Substitutions in a minibinder against ribosomal protein eS1

The target is small ribosomal subunit protein eS1 from Desulfurococcus amylolyticus, possibly just one domain of it: MSSKHRAVVKDKWKMKKWYEVVAPTSFGGITLGSTPADDPEKLIGRVIETTLYDITGDITQVHVKLYFQIISIDGNKALTRFKGHELARDYMRSLVRRKSSKIQGIFDINTKDGYVLRVTIVALTSYRCNTSQKKAIRRVMREYIFKKASELTLDELVQEIMSYKISNEIAELARKIYPIRRVEVYKTKLLLIPSPEGPKPAVVISPLQAREE

The starting design is a 64-residue minibinder: MDEDLEEFLEMLRESVKHVKVRLVERDKNGRIKYFEVSYPYRLKNGKYKIMRIYFPVRLKKKKQ

Co-folded model of the target and the binder:
């Protein structure tokens, strides 16, 4: 925009380039896609949606939606950070059964490396359970996920979520209280990132928007 | 519409067919909305996938 005198600028001064958007190294650094920009700084803050299937090739993971936010540009590559995940709504709806209970917990956790992640965990019981049992199961979720967060970096925790380790281990613990059919980590959302000035909101927007607010 | 988004769409339409733009609300309490831009992208292995890019929208107000 302002690199040359505007009145004389020819189209070749604003030539677009295509940038390869890559996943974080914890997801293998694979290509998520390609996107054009005439100024690579404008890419920062954009969020790419993909599926875990697109990364792993496992067709059983098509319901796992992943969100990656572009945080920096390195040559012709746009580097991303995990922003969140969610399971498809129709998939989650298909898991609910009659004469059973759905127990949901939402927890804002701090990872070992200083990130704040909102994690939504859902347990589906085999039979209808009472309020006391629901509270006990929610407590199991909370105690487990807070302990895991204190032991793991963001990248490690996300990988344990994607490998179903978190959901399987919570299911084992909850089964000591009541028969559990399934546990799912339904959603995650990155809320705060660490910085030298203290925790900052995880929302990275274009430089024009980021200057104010 | 955000000026940055308009420039992006212009660049896309020069090179890519079937560009779709949709307004998406993500926050029940928030004023932050996203535009979803979708277009086909050919992978190195020859398969196609749909790119989905979300632009956080904070429109500068030019109200009276």
């Amino acid at each position: 925009m302002s690199s040359k005198h505007r009145a004389v600028v020819k189209d070749k001064w604003k030539m677009k380039k295509w940038y390869e958007v890559v996943a974080p190294t914890s997801f293998g650094g694979i290509t998520l896609g390609s996107t054009p920009a005439d100024d690579p700084e404008k890419l920062i803050g954009r969020v790419i949606e993909t599926t875990l299937y697109d990364i792993t090739g496992d067709i059983t993971q098509v319901h796992v939606k992943l969100y990656f936010q572009i945080i920096s540009i390195d040559g012709n590559k746009a580097l991303t950070r995990f922003k969140g995940h969610e399971l498809a709504r129709d998939y989650m709806r298909s898991l609910v059964r009659r004469k059973s209970s759905k127990i949901q917990g939402i927890f804002d956790i701090n990872t070992k490396d200083g990130y704040v992640l909102r994690v939504t965990i859902v347990a589906l019981t085999s039979y209808r359970c009472n309020t006391s049992q629901k509270k006990a199961i929610r407590r199991v979720m909370r105690e487990y996920i807070f302990k895991k967060a204190s032991e793991l970096t963001l990248d490690e925790l996300v990988q344990e979520i994607m490998s179903y380790k978190i959901s399987n281990e919570i299911a084992e613990l909850a089964r000591k209280i009541y028969p559990i059919r399934r546990v799912e980590v339904y959603k995650t959302k990155l809320l705060l990132i660490p910085s030298p000035e203290g925790p900052k909101p995880a929302v990275v927007i274009s430089p024009l928007q980021a200057r104010e607010e | 519409m955000d000026e940055d988004l308009e420039e992006f769409l212009e660049m896309l339409r020069e090179s890519v067919k079937h560009v779709k733009v949709r307004l998406v609300e993500r926050d029940k309490n928030g004023r932050i909305k996203y535009f979803e831009v979708s277009y086909p992208y050919r992978l190195k292995n020859g398969k196609y996938k749909i790119m989905r890019i979300y632009f956080p929208v904070r429109l500068k107000k030019k109200k009276q």

The site centres on the target's G45–T50 strand, whose backbone pairs with the binder's third strand at R52 and Y54. The binder's first helix rests against target K16, W18 and P36, while the far end of its third strand reaches target I205 and Q209. All structures and outcomes here are computed predictions, untested by experiment. Each variant is compared with the working design, the best one so far.

We begin with R58→N, replacing a third-strand arginine that lies against target Q209. Predicted binding strength seems level with the starting design, which is kept. The shorter asparagine finds no lasting partner, so the arginine's contact probably contributes little.

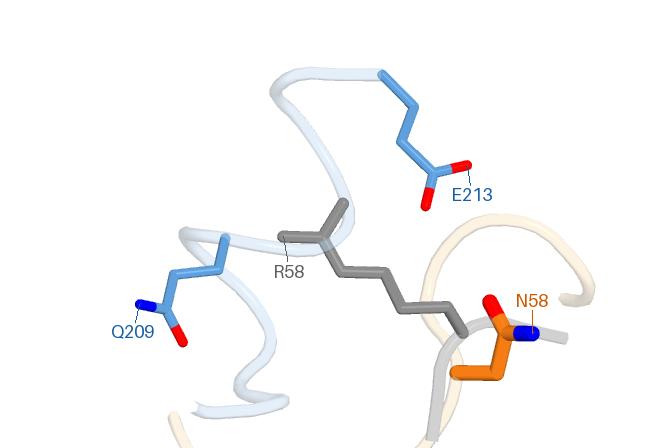
R58→N near target Q209 and E213, with the old side chain gray, the new one orange and target residues blue. In every panel, a dashed line is a polar contact in that particular model; the description keeps to bonds found in a majority of the models.

K44→P + I53→E changes a loop lysine with no regular target contact and a third-strand isoleucine nestled against target R46 and I48. Under this pair, predicted affinity falls sharply, and it is discarded. The model cannot place the binder reliably. Burying a charge beside target I48 could be costly, but the proline might also distort its loop.

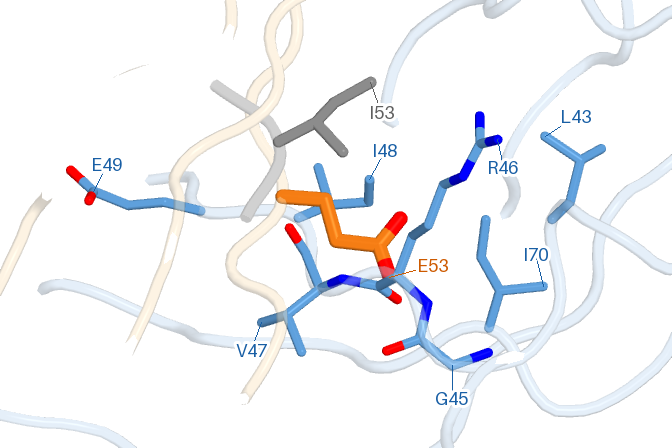
I53→E laid onto the earlier design's pose, with target R46, V47, I48 and E49.

Y34→W enlarges a second-strand tyrosine that has no consistent contact with the target. Our model suggests that it greatly enhances recognition, and it becomes the working design. The tryptophan rests on target V47, while binder I53 gains contact with target T35, and binder P56 with target G45 and R46. The larger ring likely covers hydrophobic surface that tyrosine missed and helps seat the neighbouring strand.

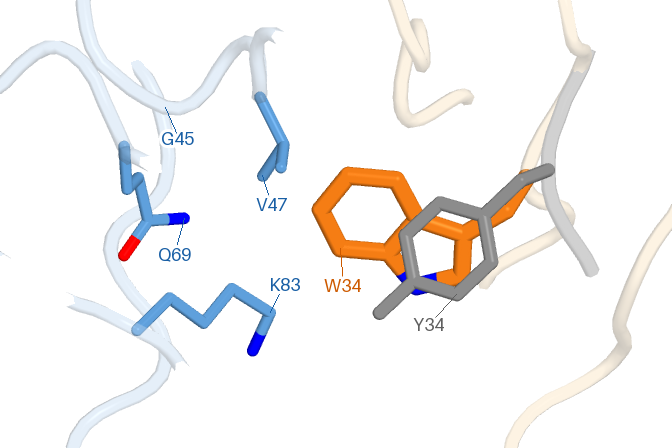
Y34→W with target G45, V47, Q69 and K83.

F55→Y adds a hydroxyl to a third-strand ring that leans on target R46. Computed binding strength seems unchanged, so phenylalanine stays. Tyrosine meets the same arginine, and its hydroxyl apparently adds nothing useful.

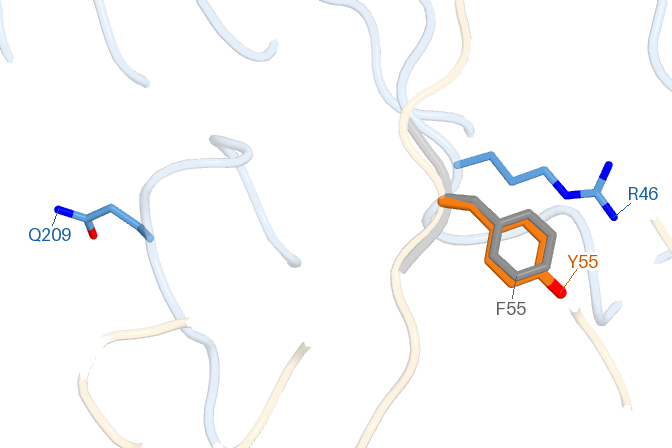
F55→Y with target R46 and Q209.

V16→Q alters a loop valine that only grazes target W18. Predicted affinity does not move appreciably, and valine is kept. Glutamine brushes the ring just as lightly. Binder L12 and Y39 gain contact with target W18 while binder S15 loses its hold on target K16 and W18, perhaps an even trade.

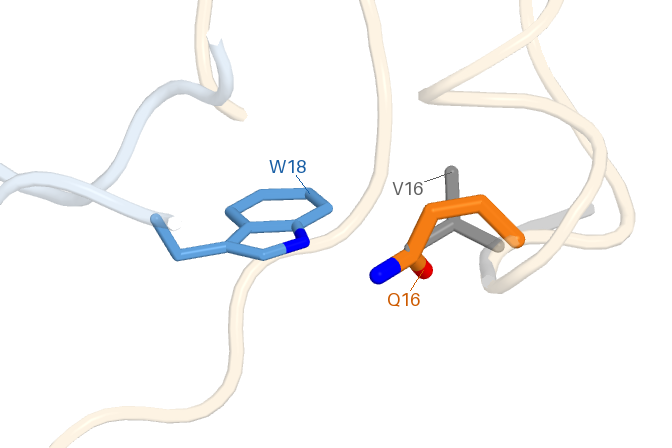
V16→Q beside target W18.

P56→I replaces a third-strand proline that sits on target G45 and R46 and hydrogen-bonds through its backbone to target Q209. The model suggests that this hinders recognition, so proline remains. Isoleucine only skims the surrounding target residues, and the hydrogen bond disappears. Proline's compact ring and constrained backbone probably suit this spot better than a branched chain.

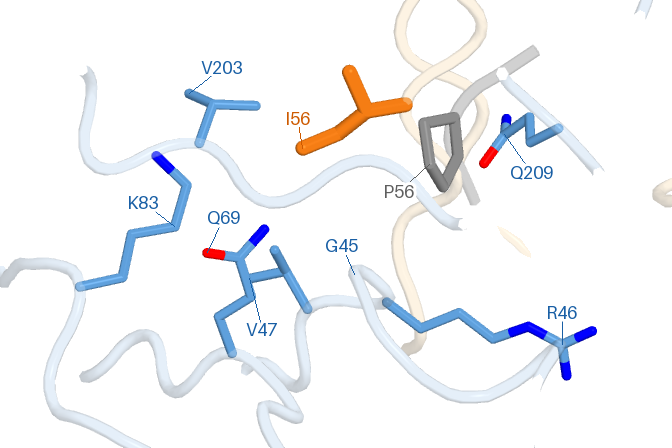
P56→I among target G45, R46, Q69, V203 and Q209.

E10→Y + P56→R changes the same proline along with a helix glutamate that has no stable partner on the target. Predicted binding strength is far lower, and the pair is dropped. The binder shifts, with the tyrosine on target V9, the arginine on target I205, and binder M11 losing several contacts. Losing proline is a plausible cause given the previous variant, though the tyrosine may share responsibility.

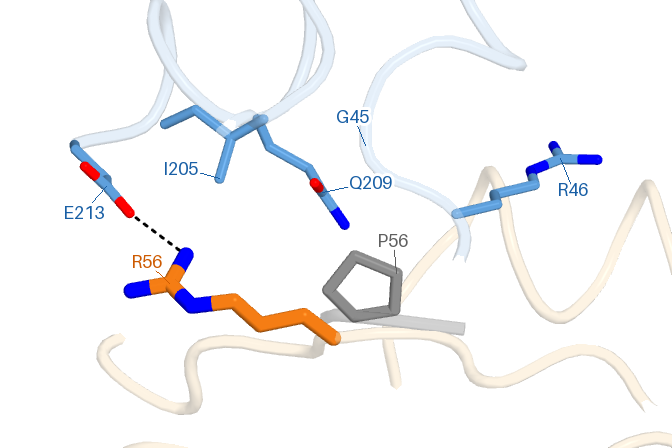
P56→R with target G45, R46, I205 and Q209.

F8→M swaps a helix ring that touches target P36 and R46 for a flexible chain. Modelled affinity holds steady, and the working design stands. Methionine keeps only the contact with target R46, while the helix loses polar links to target K16 and gains packing on target W18. An aromatic ring seems optional here.

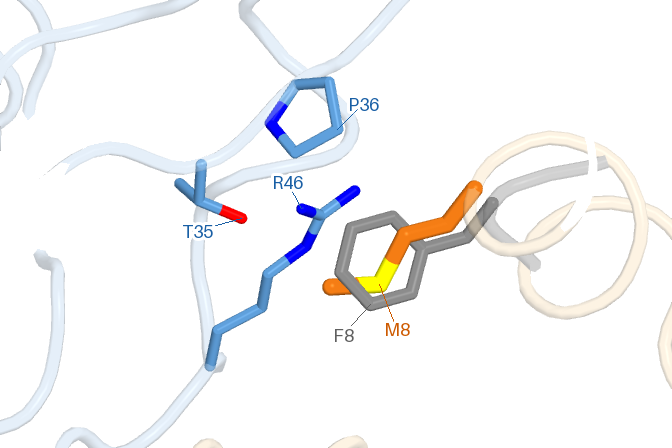
F8→M with target T35, P36 and R46.

Y54→V + K63→H changes a loop lysine with no settled target contact and a central third-strand tyrosine. Besides pairing with the backbone of target V47, that tyrosine hydrogen-bonds to target E49 and lies against it and target Y67. Our model suggests poorer recognition, so neither substitution is kept. Valine preserves the pairing but loses target E49 and Y67, and the binder shifts. Since histidine also stays clear of the target, the missing tyrosine is the likelier cause, although it is not tested alone.

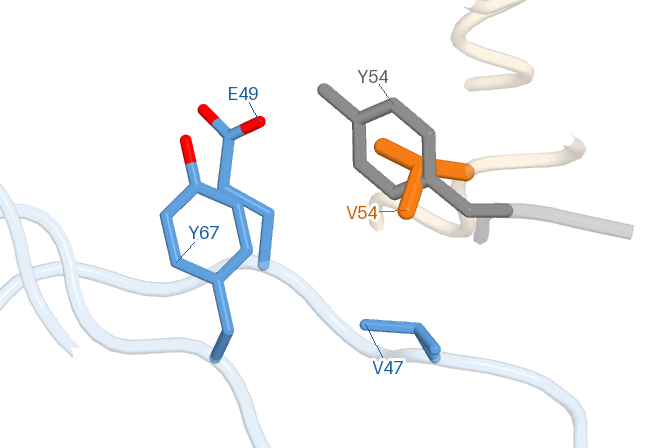
Y54→V with target V47, E49 and Y67.

R31→F + K63→Q alters a second-strand arginine and that same loop lysine, neither in steady contact with the target. Predicted binding strength seems level with the working design, which is retained. The new side chains do not engage the target either, consistent with both positions lying outside the interface.

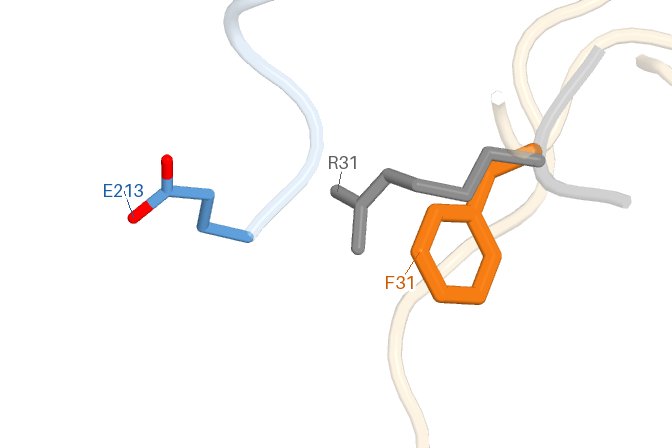
R31→F with target E213.

L12→M + F55→K replaces a helix leucine on target P36 and the phenylalanine on target R46. Under these substitutions, expected affinity drops steeply, and both are set aside. No dependable binding arrangement emerges. Lysine could be repelled by target R46, but the methionine's part cannot be separated out.

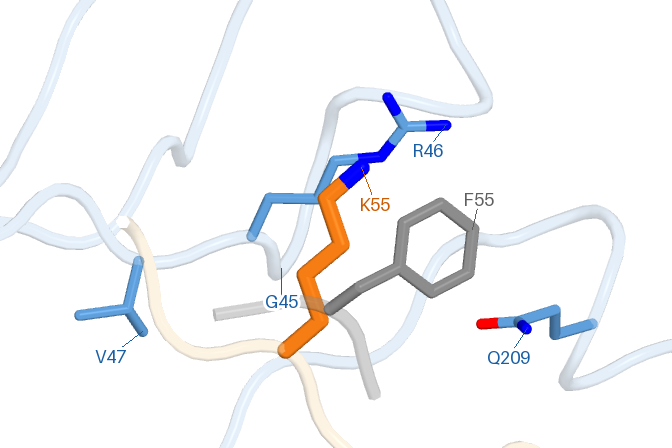
F55→K laid onto the earlier design's pose, with target G45, R46, V47 and Q209.

F8→W + E14→K enlarges the ring on target P36 and R46 and reverses the charge of a helix glutamate salt-bridged to target K16. The model suggests little effect on recognition, and the pair is not adopted. Tryptophan stays on target R46 and hydrogen-bonds to the backbone of target P36, while lysine settles against target W13. Either gains offset losses, or both positions are tolerant.

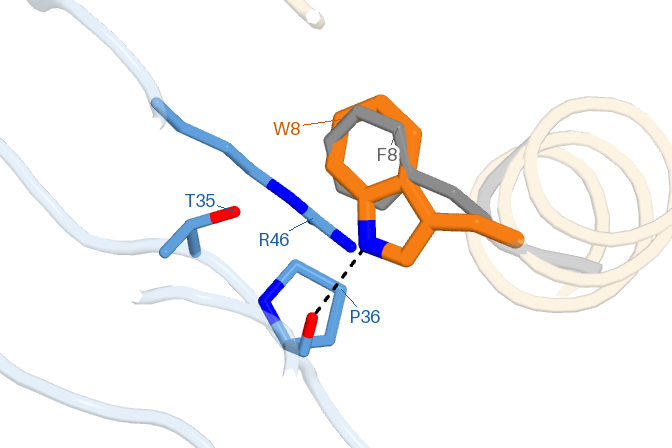
F8→W with target T35, P36 and R46.

R52→A trims a third-strand arginine that meets target E49 through both backbone pairing and packing. Computed binding strength is lower, so arginine stays. Alanine keeps the backbone hydrogen bonding but loses the packing. The long, positive side chain probably earns its place beside the acidic residue.

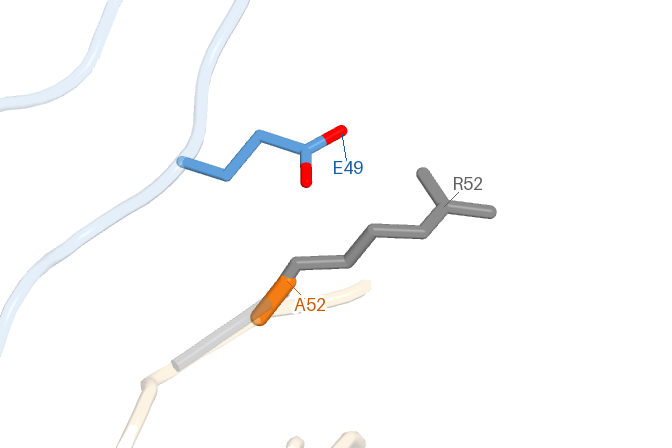
R52→A beside target E49.

E14→K now appears alone, again replacing the salt-bridge partner of target K16. Predicted affinity barely moves, and glutamate is kept. The lysine hardly reaches target K16, while binder L12 and Y39 pick up target W18. This salt bridge looks dispensable, perhaps because water competes for both charges.

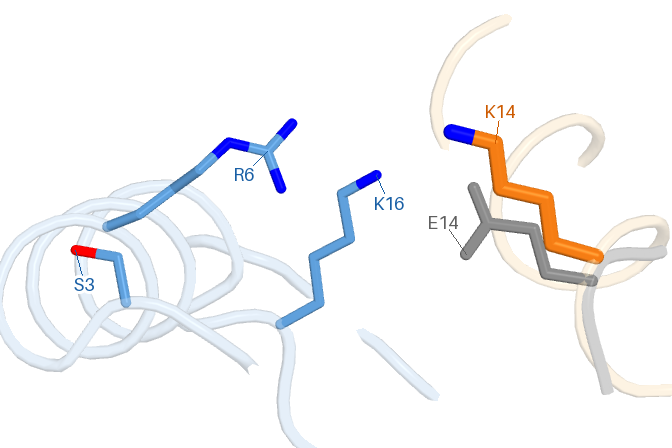
E14→K with target S3, R6 and K16.

F8→Y + F55→L changes both phenylalanines that flank target R46, the first of which also touches target P36. Our model suggests that recognition is essentially unaffected, and the working design stands. Both replacements keep that packing, and tyrosine adds a hydrogen bond to target T35, though binder Y54 loses target Y67. Position 55 seems content with a bulky uncharged side chain, aromatic or not.

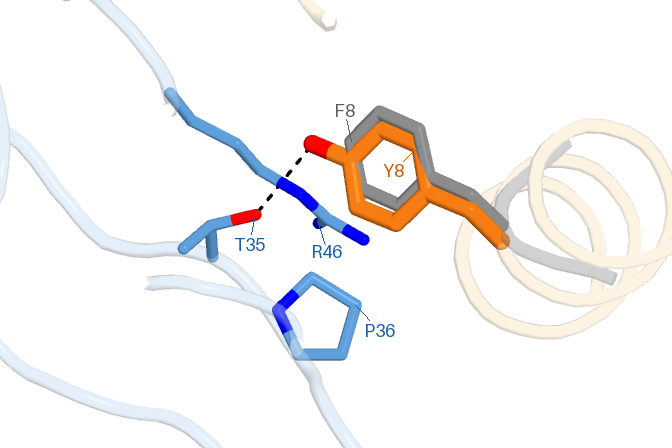
F8→Y with target T35, P36 and R46.

S15→D + R58→K changes a helix serine that hydrogen-bonds to target K16 and touches target W18, plus the arginine that now only brushes target I205 and Q209. Predicted binding strength is higher, and both substitutions enter the working design. Aspartate forms a salt bridge with target K16 and a hydrogen bond with target W18. Lysine lies against target I205 and hydrogen-bonds through its backbone to target Q209. Either could account for the gain, as both ends of the interface appear better fitted.

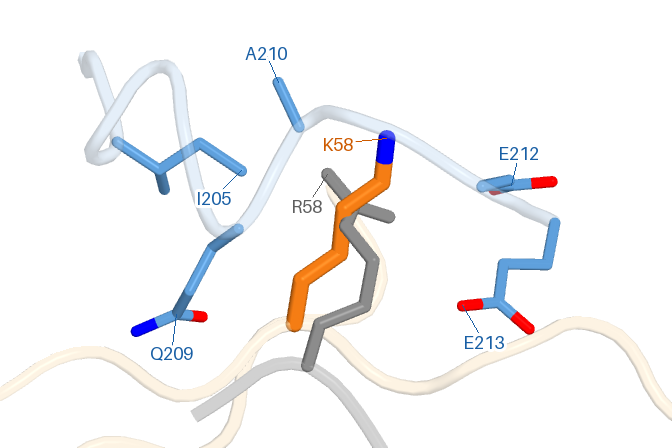
R58→K with target I205, Q209, E212 and E213.

P40→L replaces a second-strand proline that makes no sustained target contact. Modelled affinity stays about where it was, and proline remains. Leucine also stays off the target, which probably explains the indifference, although binder M51 loses contact with target I48.

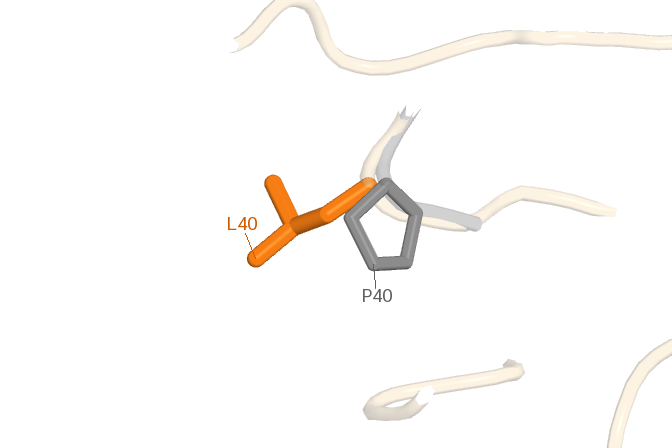
P40→L, with no target residue close enough to be drawn.

The best design overall carries Y34→W + S15→D + R58→K, has a confidently modelled interface, and is predicted to bind far better than the start: MDEDLEEFLEMLREDVKHVKVRLVERDKNGRIKWFEVSYPYRLKNGKYKIMRIYFPVKLKKKKQ

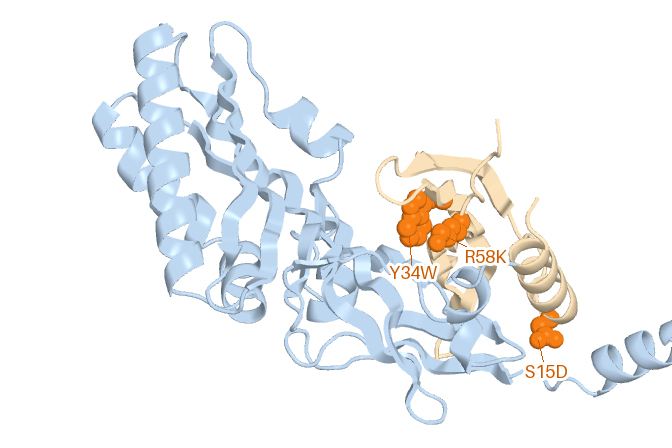
The final complex, target pale blue and binder pale orange, with side chains that differ from the start as orange spheres.

The predictions favor a binder that pairs with the target's G45–T50 strand and covers it with well-fitted side chains. The clearest gain comes from tryptophan at binder position 34, over target V47. Along the pairing strand, they favor a long arginine at 52 beside target E49, compact proline at 56 against target G45 and, on evidence from paired substitutions, hydrophobic isoleucine at 53 and tyrosine at 54 reaching target E49 and Y67. Positions 8 and 55 accept several bulky uncharged residues around target R46. At the edges, aspartate at 15 facing target K16 and W18 is favored together with lysine at 58 on target I205.

The predictions disfavor replacing P56, shortening R52 and, less certainly, shrinking Y54 or putting charge at 53 or 55. The substitutions tried at binder positions 14, 16, 31 and 40 offer little, and backbone pairing alone appears insufficient without the side chains that cover it.